# Tuning a minibinder against a Thermogladius MarR protein

The starting design is a 71-residue minibinder with four β-strands, modelled against a MarR regulatory protein from Thermogladius.

Target sequence: MRDRLLKQSHLKILLLSDENGYLDLGSVQQKLNLTMSSLRKYVRQLEKDGLVARSEKGLVLTEKGLKLKKTILNLKTKRDVPAYLITDPSTGQPVPVSFKSYAQLYALLAYDLVDKTLVDKHIAQGYLANWARDAVGDEYLASLIQSGGVKNSNDLLSYLKMILQLVAVEK

Starting binder: MSIEERLRRYPKPGDVIPAEFPGEGDVYVSRLPSEDDDEPNRRYRVYRVDPNVKLHEEELSFAEVVEKAKQ

A model of the two together, with the target as the first chain:
Amino acid sequence: MRDRLLKQSHLKILLLSDENGYLDLGSVQQKLNLTMSSLRKYVRQLEKDGLVARSEKGLVLTEKGLKLKKTILNLKTKRDVPAYLITDPSTGQPVPVSFKSYAQLYALLAYDLVDKTLVDKHIAQGYLANWARDAVGDEYLASLIQSGGVKNSNDLLSYLKMILQLVAVEK
Amino acid sequence: MSIEERLRRYPKPGDVIPAEFPGEGDVYVSRLPSEDDDEPNRRYRVYRVDPNVKLHEEELSFAEVVEKAKQ
Repeated sequence: MRDRLLKQSHLKILLLSDENGYLDLGSVQQKLNLTMSSLRKYVRQLEKDGLVARSEKGLVLTEKGLKLKKTILNLKTKRDVPAYLITDPSTGQPVPVSFKSYAQLYALLAYDLVDKTLVDKHIAQGYLANWARDAVGDEYLASLIQSGGVKNSNDLLSYLKMILQLVAVEK
Repeated sequence: MSIEERLRRYPKPGDVIPAEFPGEGDVYVSRLPSEDDDEPNRRYRVYRVDPNVKLHEEELSFAEVVEKAKQ
């Protein structure tokens, strides 16, 4: 089974399910300002990925879908996260590059402040997935890396941008 | 270790260190190349991502970086 890197709209739809996991498409359409055609297209993909199912009581998140919703909601919680250290042995005596949040990691990648080939290696070797799962509490990113849905720094950058925009706190 | 101590010991031009600016959150500070290594003449580029995931960078002196970190 392979996890897919979903679009921001897919995740927004999951977040709009009620406390029992049911989706009201009329309400979702209004809140996300989507055409019904676009909304049905997103829902079909969520069904195909096993995140949403049809029941006698309507459209509902599956257990997999609820787990993903909970994961995304947990990412909104600020907490102390152990720093991830990337050592660059190619310079002999580098200042270690480190980050302790998705915002920091995004900045490192978006500003080209780190050698992306080193990040690619940390992705391929599973170290970043371990940090995402164990330190951040992001099982979705961990599964994406382990299944090949996020293979390199460009995929990671796309994931980080989507998640940071999704979990941003309005002030 | 304070940001002042880190800025004095690190970074070399091109190196990057993490820092935290109160009210602005976590940032990265990189030292810009210069022919003059005297502390008042050092220039730094500060990189941050705002809550709307927009990228911001600005150039500051040593004193300005320390001032921002102390707010």

The binder lays its strands across a target helix and the loops on either side. Its Tyr28, in strand 2, rests against target Gln104, Ala107, Leu108 and Leu113 and hydrogen-bonds to the backbone of target Ser98. Binder Tyr47, Val49, Val53 and Leu55, in strands 3 and 4, together cover a largely hydrophobic patch that includes target Tyr106, Tyr111, Leu113 and Leu164. The backbones of binder Arg48 and His56 hydrogen-bond to target Tyr111.

All structures here are computed, as is every verdict on whether binding rises, falls or holds; nothing is measured. Each round alters the running best, which is initially the starting design.

## Round 1: I17A

With I17A, predicted affinity is essentially unchanged, and the starting design stays. Neither isoleucine nor alanine at this strand 1 position keeps in touch with the target, which may be why trimming it matters little. Binder Tyr10 loses contact with target Val95 at no evident cost.

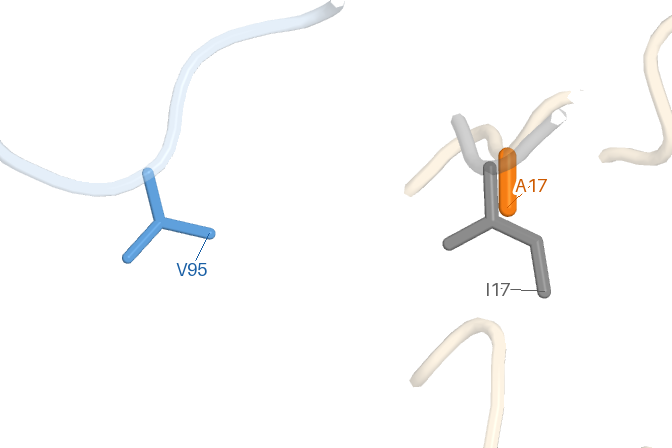
I17A near target Val95, with the old side chain in gray, the new one in orange and target residues in blue. In every panel, a dashed line is a polar contact in that particular model; a bond that most other predictions lack is treated as absent in the text.

## Round 2: R48V

R48V scores far above the starting design and becomes the running best. Both residues hydrogen-bond to target Tyr111 through the backbone, so the side chain adds no direct contact. Next door, binder Val49 shifts from target Ala107 to Ala103 and Gln104, while binder Tyr10 and Asp26 lose contacts. Valine is β-branched and favors strands, so it may steady strand 3 better than flexible arginine.

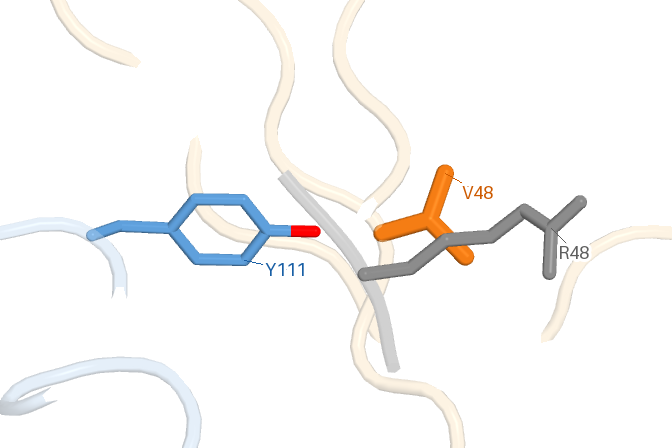
R48V beside target Tyr111.

## Round 3: P51E

Predicted affinity is much lower with P51E, and Pro51 is kept. This loop proline only grazes target Ala103 and Leu164, and glutamate only grazes target Ala168. Binder Val49 moves to target Tyr106 and Ala107. Such light contacts hardly explain the drop; proline may instead shape the turn between strands 3 and 4.

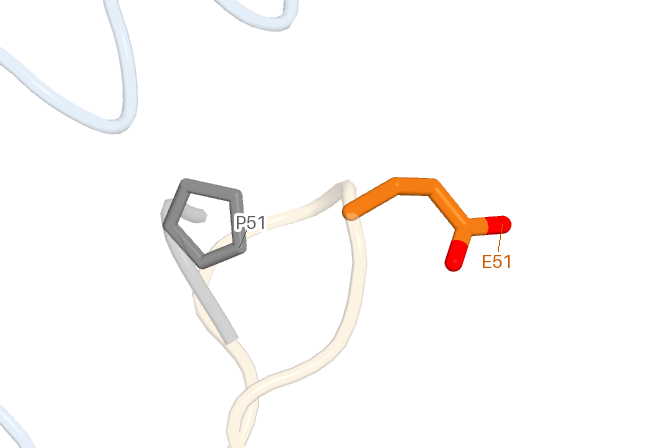
P51E, with the old binder laid onto the new pose and no target residue near enough to draw.

## Round 4: K12Q, V16I, V27A, V48I

The combination of K12Q, V16I, V27A and V48I scores above the running best, and all four are carried forward. In strand 1, Ile16 keeps valine's contact with target Leu113 and also reaches target Val97, a plausible benefit of an extra carbon on a hydrophobic surface. Binder positions 12 and 27 have no lasting target contact before or after, and Ile48 preserves the backbone bond to target Tyr111. No single substitution can be credited.

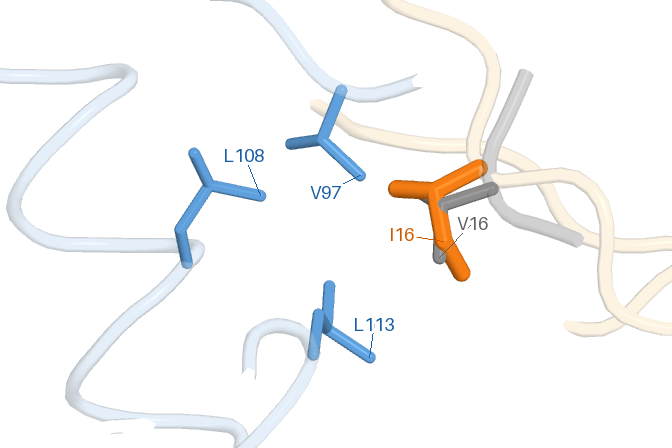
V16I among target Val97, Leu108 and Leu113.

## Round 5: D15S, V53L

D15S with V53L gives a much lower predicted affinity, so the round 4 design stands. Ser15, in strand 1, brushes target Pro94, where aspartate had no stable contact. Leu53, in strand 4, retains valine's contacts with target Tyr106, Leu164 and Gln165 and adds target Lys161. The extra contacts leave the loss unexplained, and either substitution could be responsible.

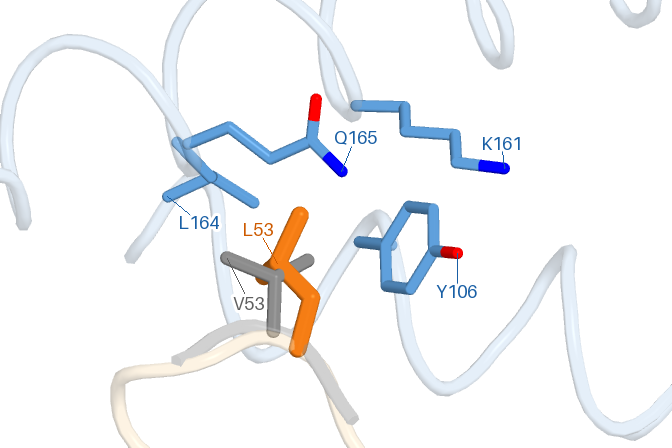
V53L with target Tyr106, Lys161, Leu164 and Gln165.

## Round 6: P51E, V53L

Pairing P51E with V53L scores far below the running best, and neither is adopted. Glu51 loses proline's faint contact with target Ala168. Leu53 again reaches target Lys161, and its backbone hydrogen-bonds to target Tyr111. Binder Glu20 gains a salt bridge to target Lys100, but binder Tyr28 slips off target Ala107 and Leu113, and binder Tyr47 off target Tyr111. Since P51E was already costly alone, this says little about leucine.

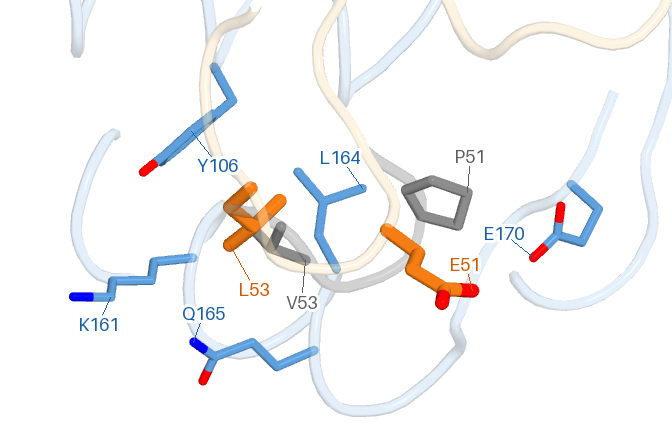
V53L and P51E, shown with target Tyr106, Lys161, Leu164, Gln165 and Glu170.

## Round 7: Y47L

Y47L leaves predicted affinity much lower, and tyrosine stays. In strand 3, Tyr47 lies against target Tyr111 and Leu113; with leucine, the binder cannot be placed reliably on the target. Hydrophobicity alone appears insufficient here, and the broad aromatic ring is probably what suits this surface.

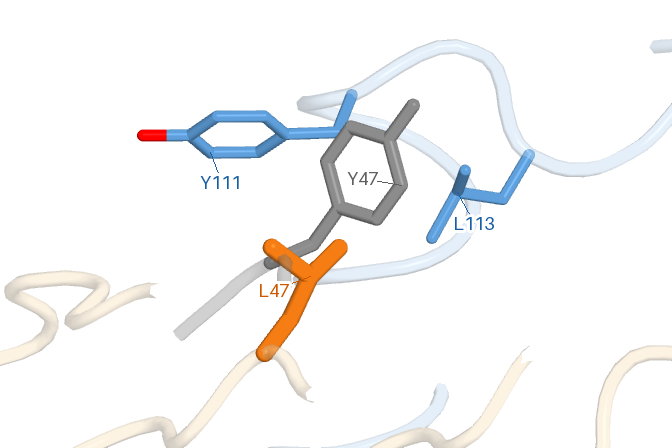
Y47L next to target Tyr111 and Leu113.

## Round 8: A27V, I48R

Restoring two starting residues through A27V and I48R scores well below the running best, which keeps Ala27 and Ile48. Val27, in strand 2, skims target Gln104, and binder Asp26 leaves target Ala103. Arg48 makes the same backbone bond to target Tyr111 as isoleucine. Round 2 makes arginine the likelier cause, though valine may contribute.

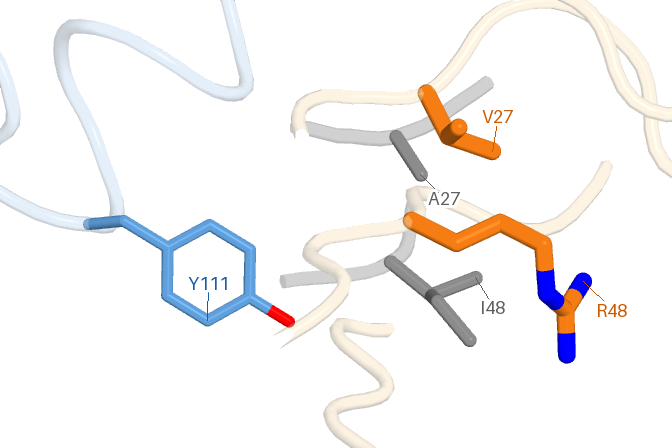
I48R and A27V, with target Tyr111.

## Round 9: I17V, I48W

For I17V plus I48W, predicted affinity is much lower, and both are dropped. The modelled complex becomes too uncertain to read contacts from. Binder position 17 had no persistent target contact and tolerated alanine, so suspicion falls on tryptophan, whose bulk may disturb the strand that bonds to target Tyr111.

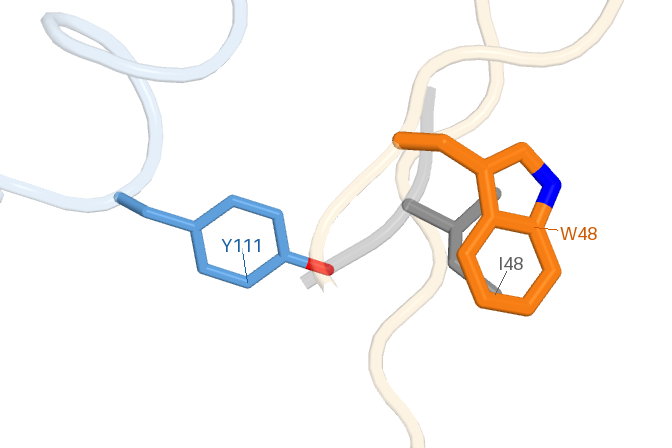
I48W beside target Tyr111.

## Round 10: D15S, Y28V

D15S together with Y28V scores above the running best and replaces it. Val28 keeps tyrosine's contacts with target Gln104 and Leu108 but gives up target Ala107, Leu113 and the hydrogen bond to Ser98. Ser15 now meets target Pro96, as does binder Tyr10. Binder Arg6 settles against target Lys100 despite their shared positive charge, and binder Ile48 loses its backbone bond to target Tyr111.

The smaller valine may let strand 1 sit more snugly along the target loop. Neither substitution is isolated, but serine's presence here makes V53L the likelier problem in round 5.

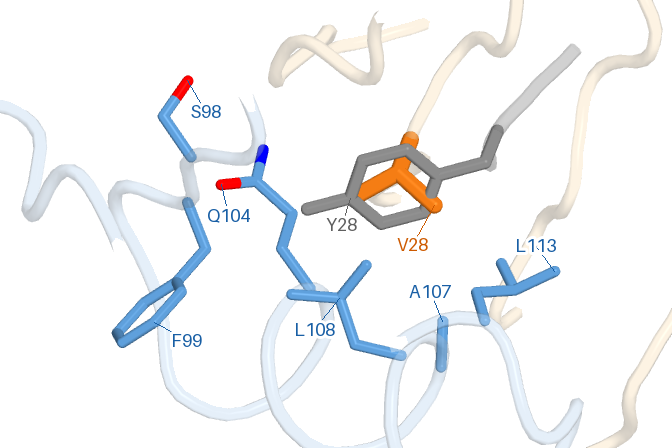
Y28V with target Ser98, Phe99, Gln104, Ala107, Leu108 and Leu113.

## Round 11: I17F

Predicted affinity is lower with I17F, so the round 10 design remains. Both side chains make only glancing contact with target Ser98. Elsewhere, binder Pro18 gains target Gln104, but binder Asp26 loses its salt bridge to target Lys78, and binder Arg6 and Tyr10 ease away from the target loop. The ring may unsettle its neighbors while offering little itself.

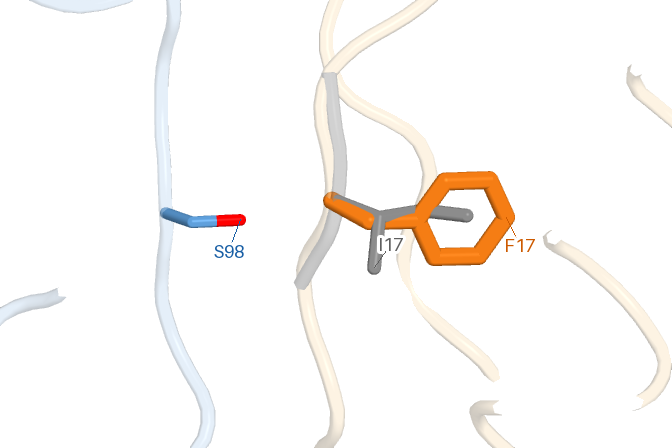
I17F near target Ser98.

## Round 12: A19M

A19M scores below the running best and is set aside. Alanine and methionine at this strand 1 position both hydrogen-bond to target Gln104 through the backbone, so the longer side chain adds no contact. Binder Asp26 gains target Gln104, while binder Arg6 and Tyr10 lose target Lys100 and Pro96, respectively. The added bulk may nudge the binder's edge out of place.

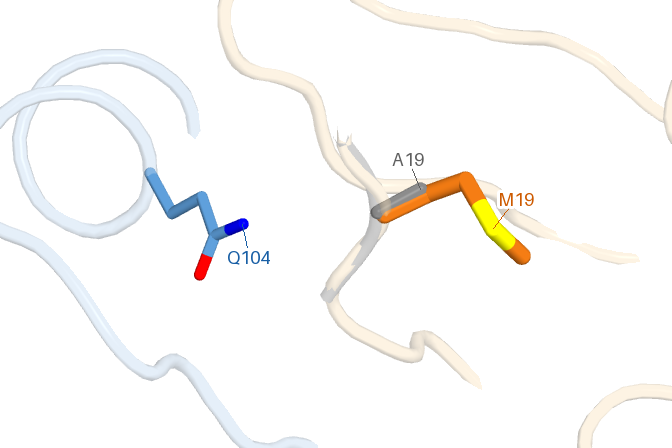
A19M beside target Gln104.

## Round 13: R6A, P18L

With R6A and P18L, predicted affinity is much lower, and the running best is unchanged. Ala6, in the binder's helix, removes both the charge repulsion and the contact with target Lys100. Leu18 keeps proline's contacts with target Ser98 and Phe99 but trades Lys100 for Gln104. Binder Ile16 loses its backbone hydrogen bonds to the backbones of target Pro96 and Ser98. That broken pairing plausibly explains the drop, although it cannot be assigned to either substitution.

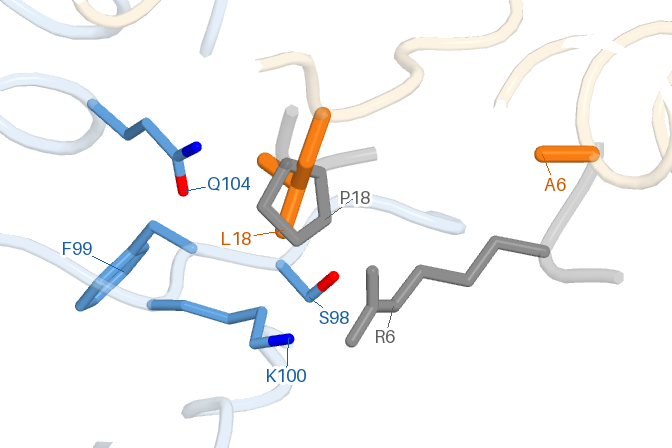
P18L and R6A, with target Ser98, Phe99, Lys100 and Gln104.

## Round 14: D26E, E57S

D26E with E57S scores about level with the running best and is not carried forward. In strand 2, Glu26 keeps aspartate's hydrogen bond to target Ser101 and contact with Ala103, but exchanges the salt bridge to target Lys78 for a hydrogen bond to Gln104. In strand 4, Ser57 sits against target Tyr111, which glutamate only brushed. These exchanges may balance out, or each may matter little.

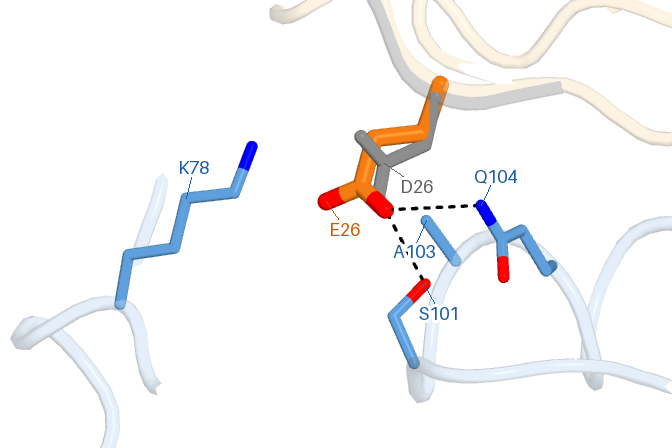
D26E with target Lys78, Ser101, Ala103 and Gln104.

## Round 15: P18Y, Y47A

The pair P18Y and Y47A has a much lower predicted affinity and is discarded. Tyr18 keeps proline's contacts with target Ser98, Phe99 and Lys100 and extends to Ala83 and Gln104. Ala47 still touches target Tyr111 but no longer reaches Leu113, which binder Arg45 now meets. Round 7 suggests that removing the Tyr47 ring is costly, though losing Pro18 could hurt too.

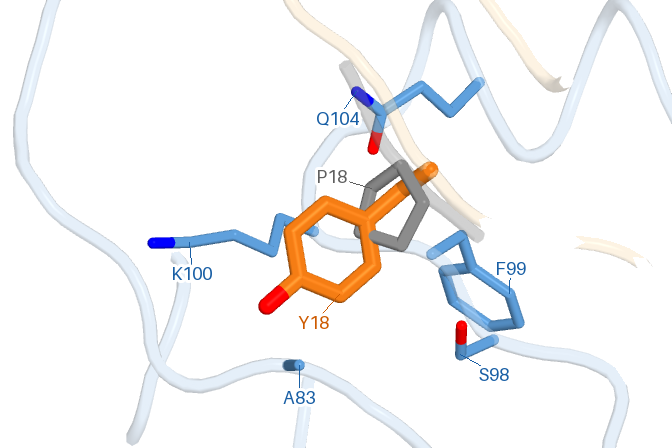
P18Y among target Ala83, Ser98, Phe99, Lys100 and Gln104.

## Round 16: I16E, H56P

I16E combined with H56P scores far below the running best, and neither is kept. No dependable placement emerges for the binder, and chemistry suggests two reasons. Glutamate puts a charge where Ile16 nestles among target Val97, Leu108 and Leu113. Proline lacks a backbone NH and fits strands poorly, so it could disrupt the backbone bond from binder His56, in strand 4, to target Tyr111.

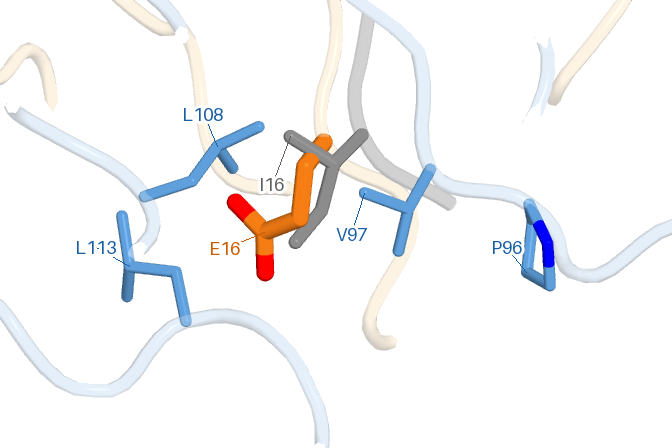
I16E with target Pro96, Val97, Leu108 and Leu113.

## Round 17: P13D, A19I, N41E, P51S

Predicted affinity is lower with P13D, A19I, N41E and P51S, and the running best stays. Binder loop positions 13 and 41 remain clear of the target, and Ser51 grazes target Ala168 as proline did. Ile19 keeps the backbone bond to target Gln104, but binder Arg6 and Tyr10 lose their contacts, as they did with A19M. That echo hints at crowding around position 19, without clearing the other substitutions.

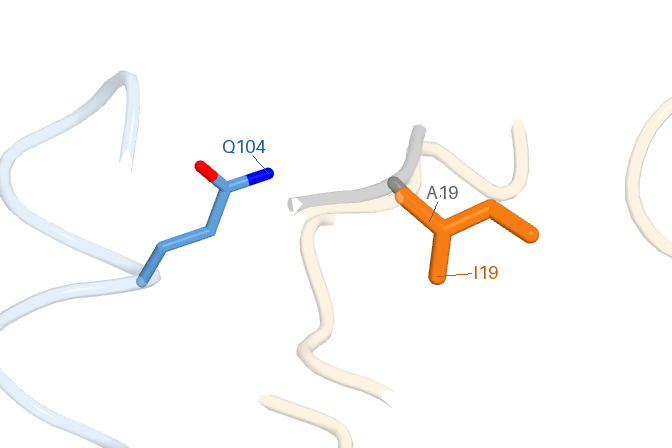
A19I beside target Gln104.

## The resulting design

The round 10 design is the overall best. It carries K12Q, D15S, V16I, V27A, Y28V and R48I, has a confidently modelled interface, and has a far higher predicted affinity than the starting design.

Final binder: MSIEERLRRYPQPGSIIPAEFPGEGDAVVSRLPSEDDDEPNRRYRVYIVDPNVKLHEEELSFAEVVEKAKQ

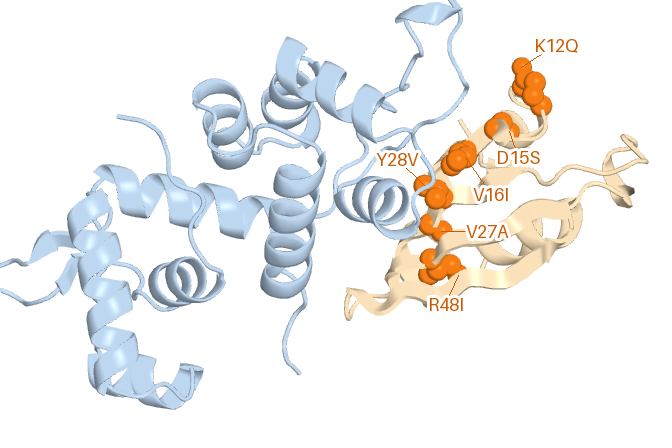
The whole final complex, with the target in pale blue, the binder in pale orange and side chains that differ from the start as orange spheres.

## What this target wants from a binder

The predictions favor a binder that pairs a strand with the target loop at Pro96 to Ser98 and covers the adjacent hydrophobic surface. Binder Ile16 does both, bonding through its backbone while its side chain meets target Val97, Leu108 and Leu113. Nearby, the favored binder residues are compact: Ser15, Pro18, Ala19, Ala27 and Val28, although most were tested only in combination. Binder Asp26 supplies polar contacts to target Lys78 and Ser101, and glutamate appears tolerable there.

At the other end, the predictions favor aromatic Tyr47 on the binder against target Tyr111 and Leu113, a β-branched valine or isoleucine at binder position 48, and proline in the turn at 51. Binder Val49, Val53 and Leu55 provide aliphatic cover for target Tyr106, and the binder's His56 backbone bonds to target Tyr111.

The clearest binder changes to avoid, each tested alone, are leucine at 47, arginine at 48, glutamate at 51, phenylalanine at 17 and methionine at 19. Combined substitutions also cast doubt on charge at 16, replacing Pro18, tryptophan at 48, leucine at 53 and proline at 56. Extra contacts do not guarantee higher predicted affinity, and side chains that seem to preserve the shape of the strands fare best.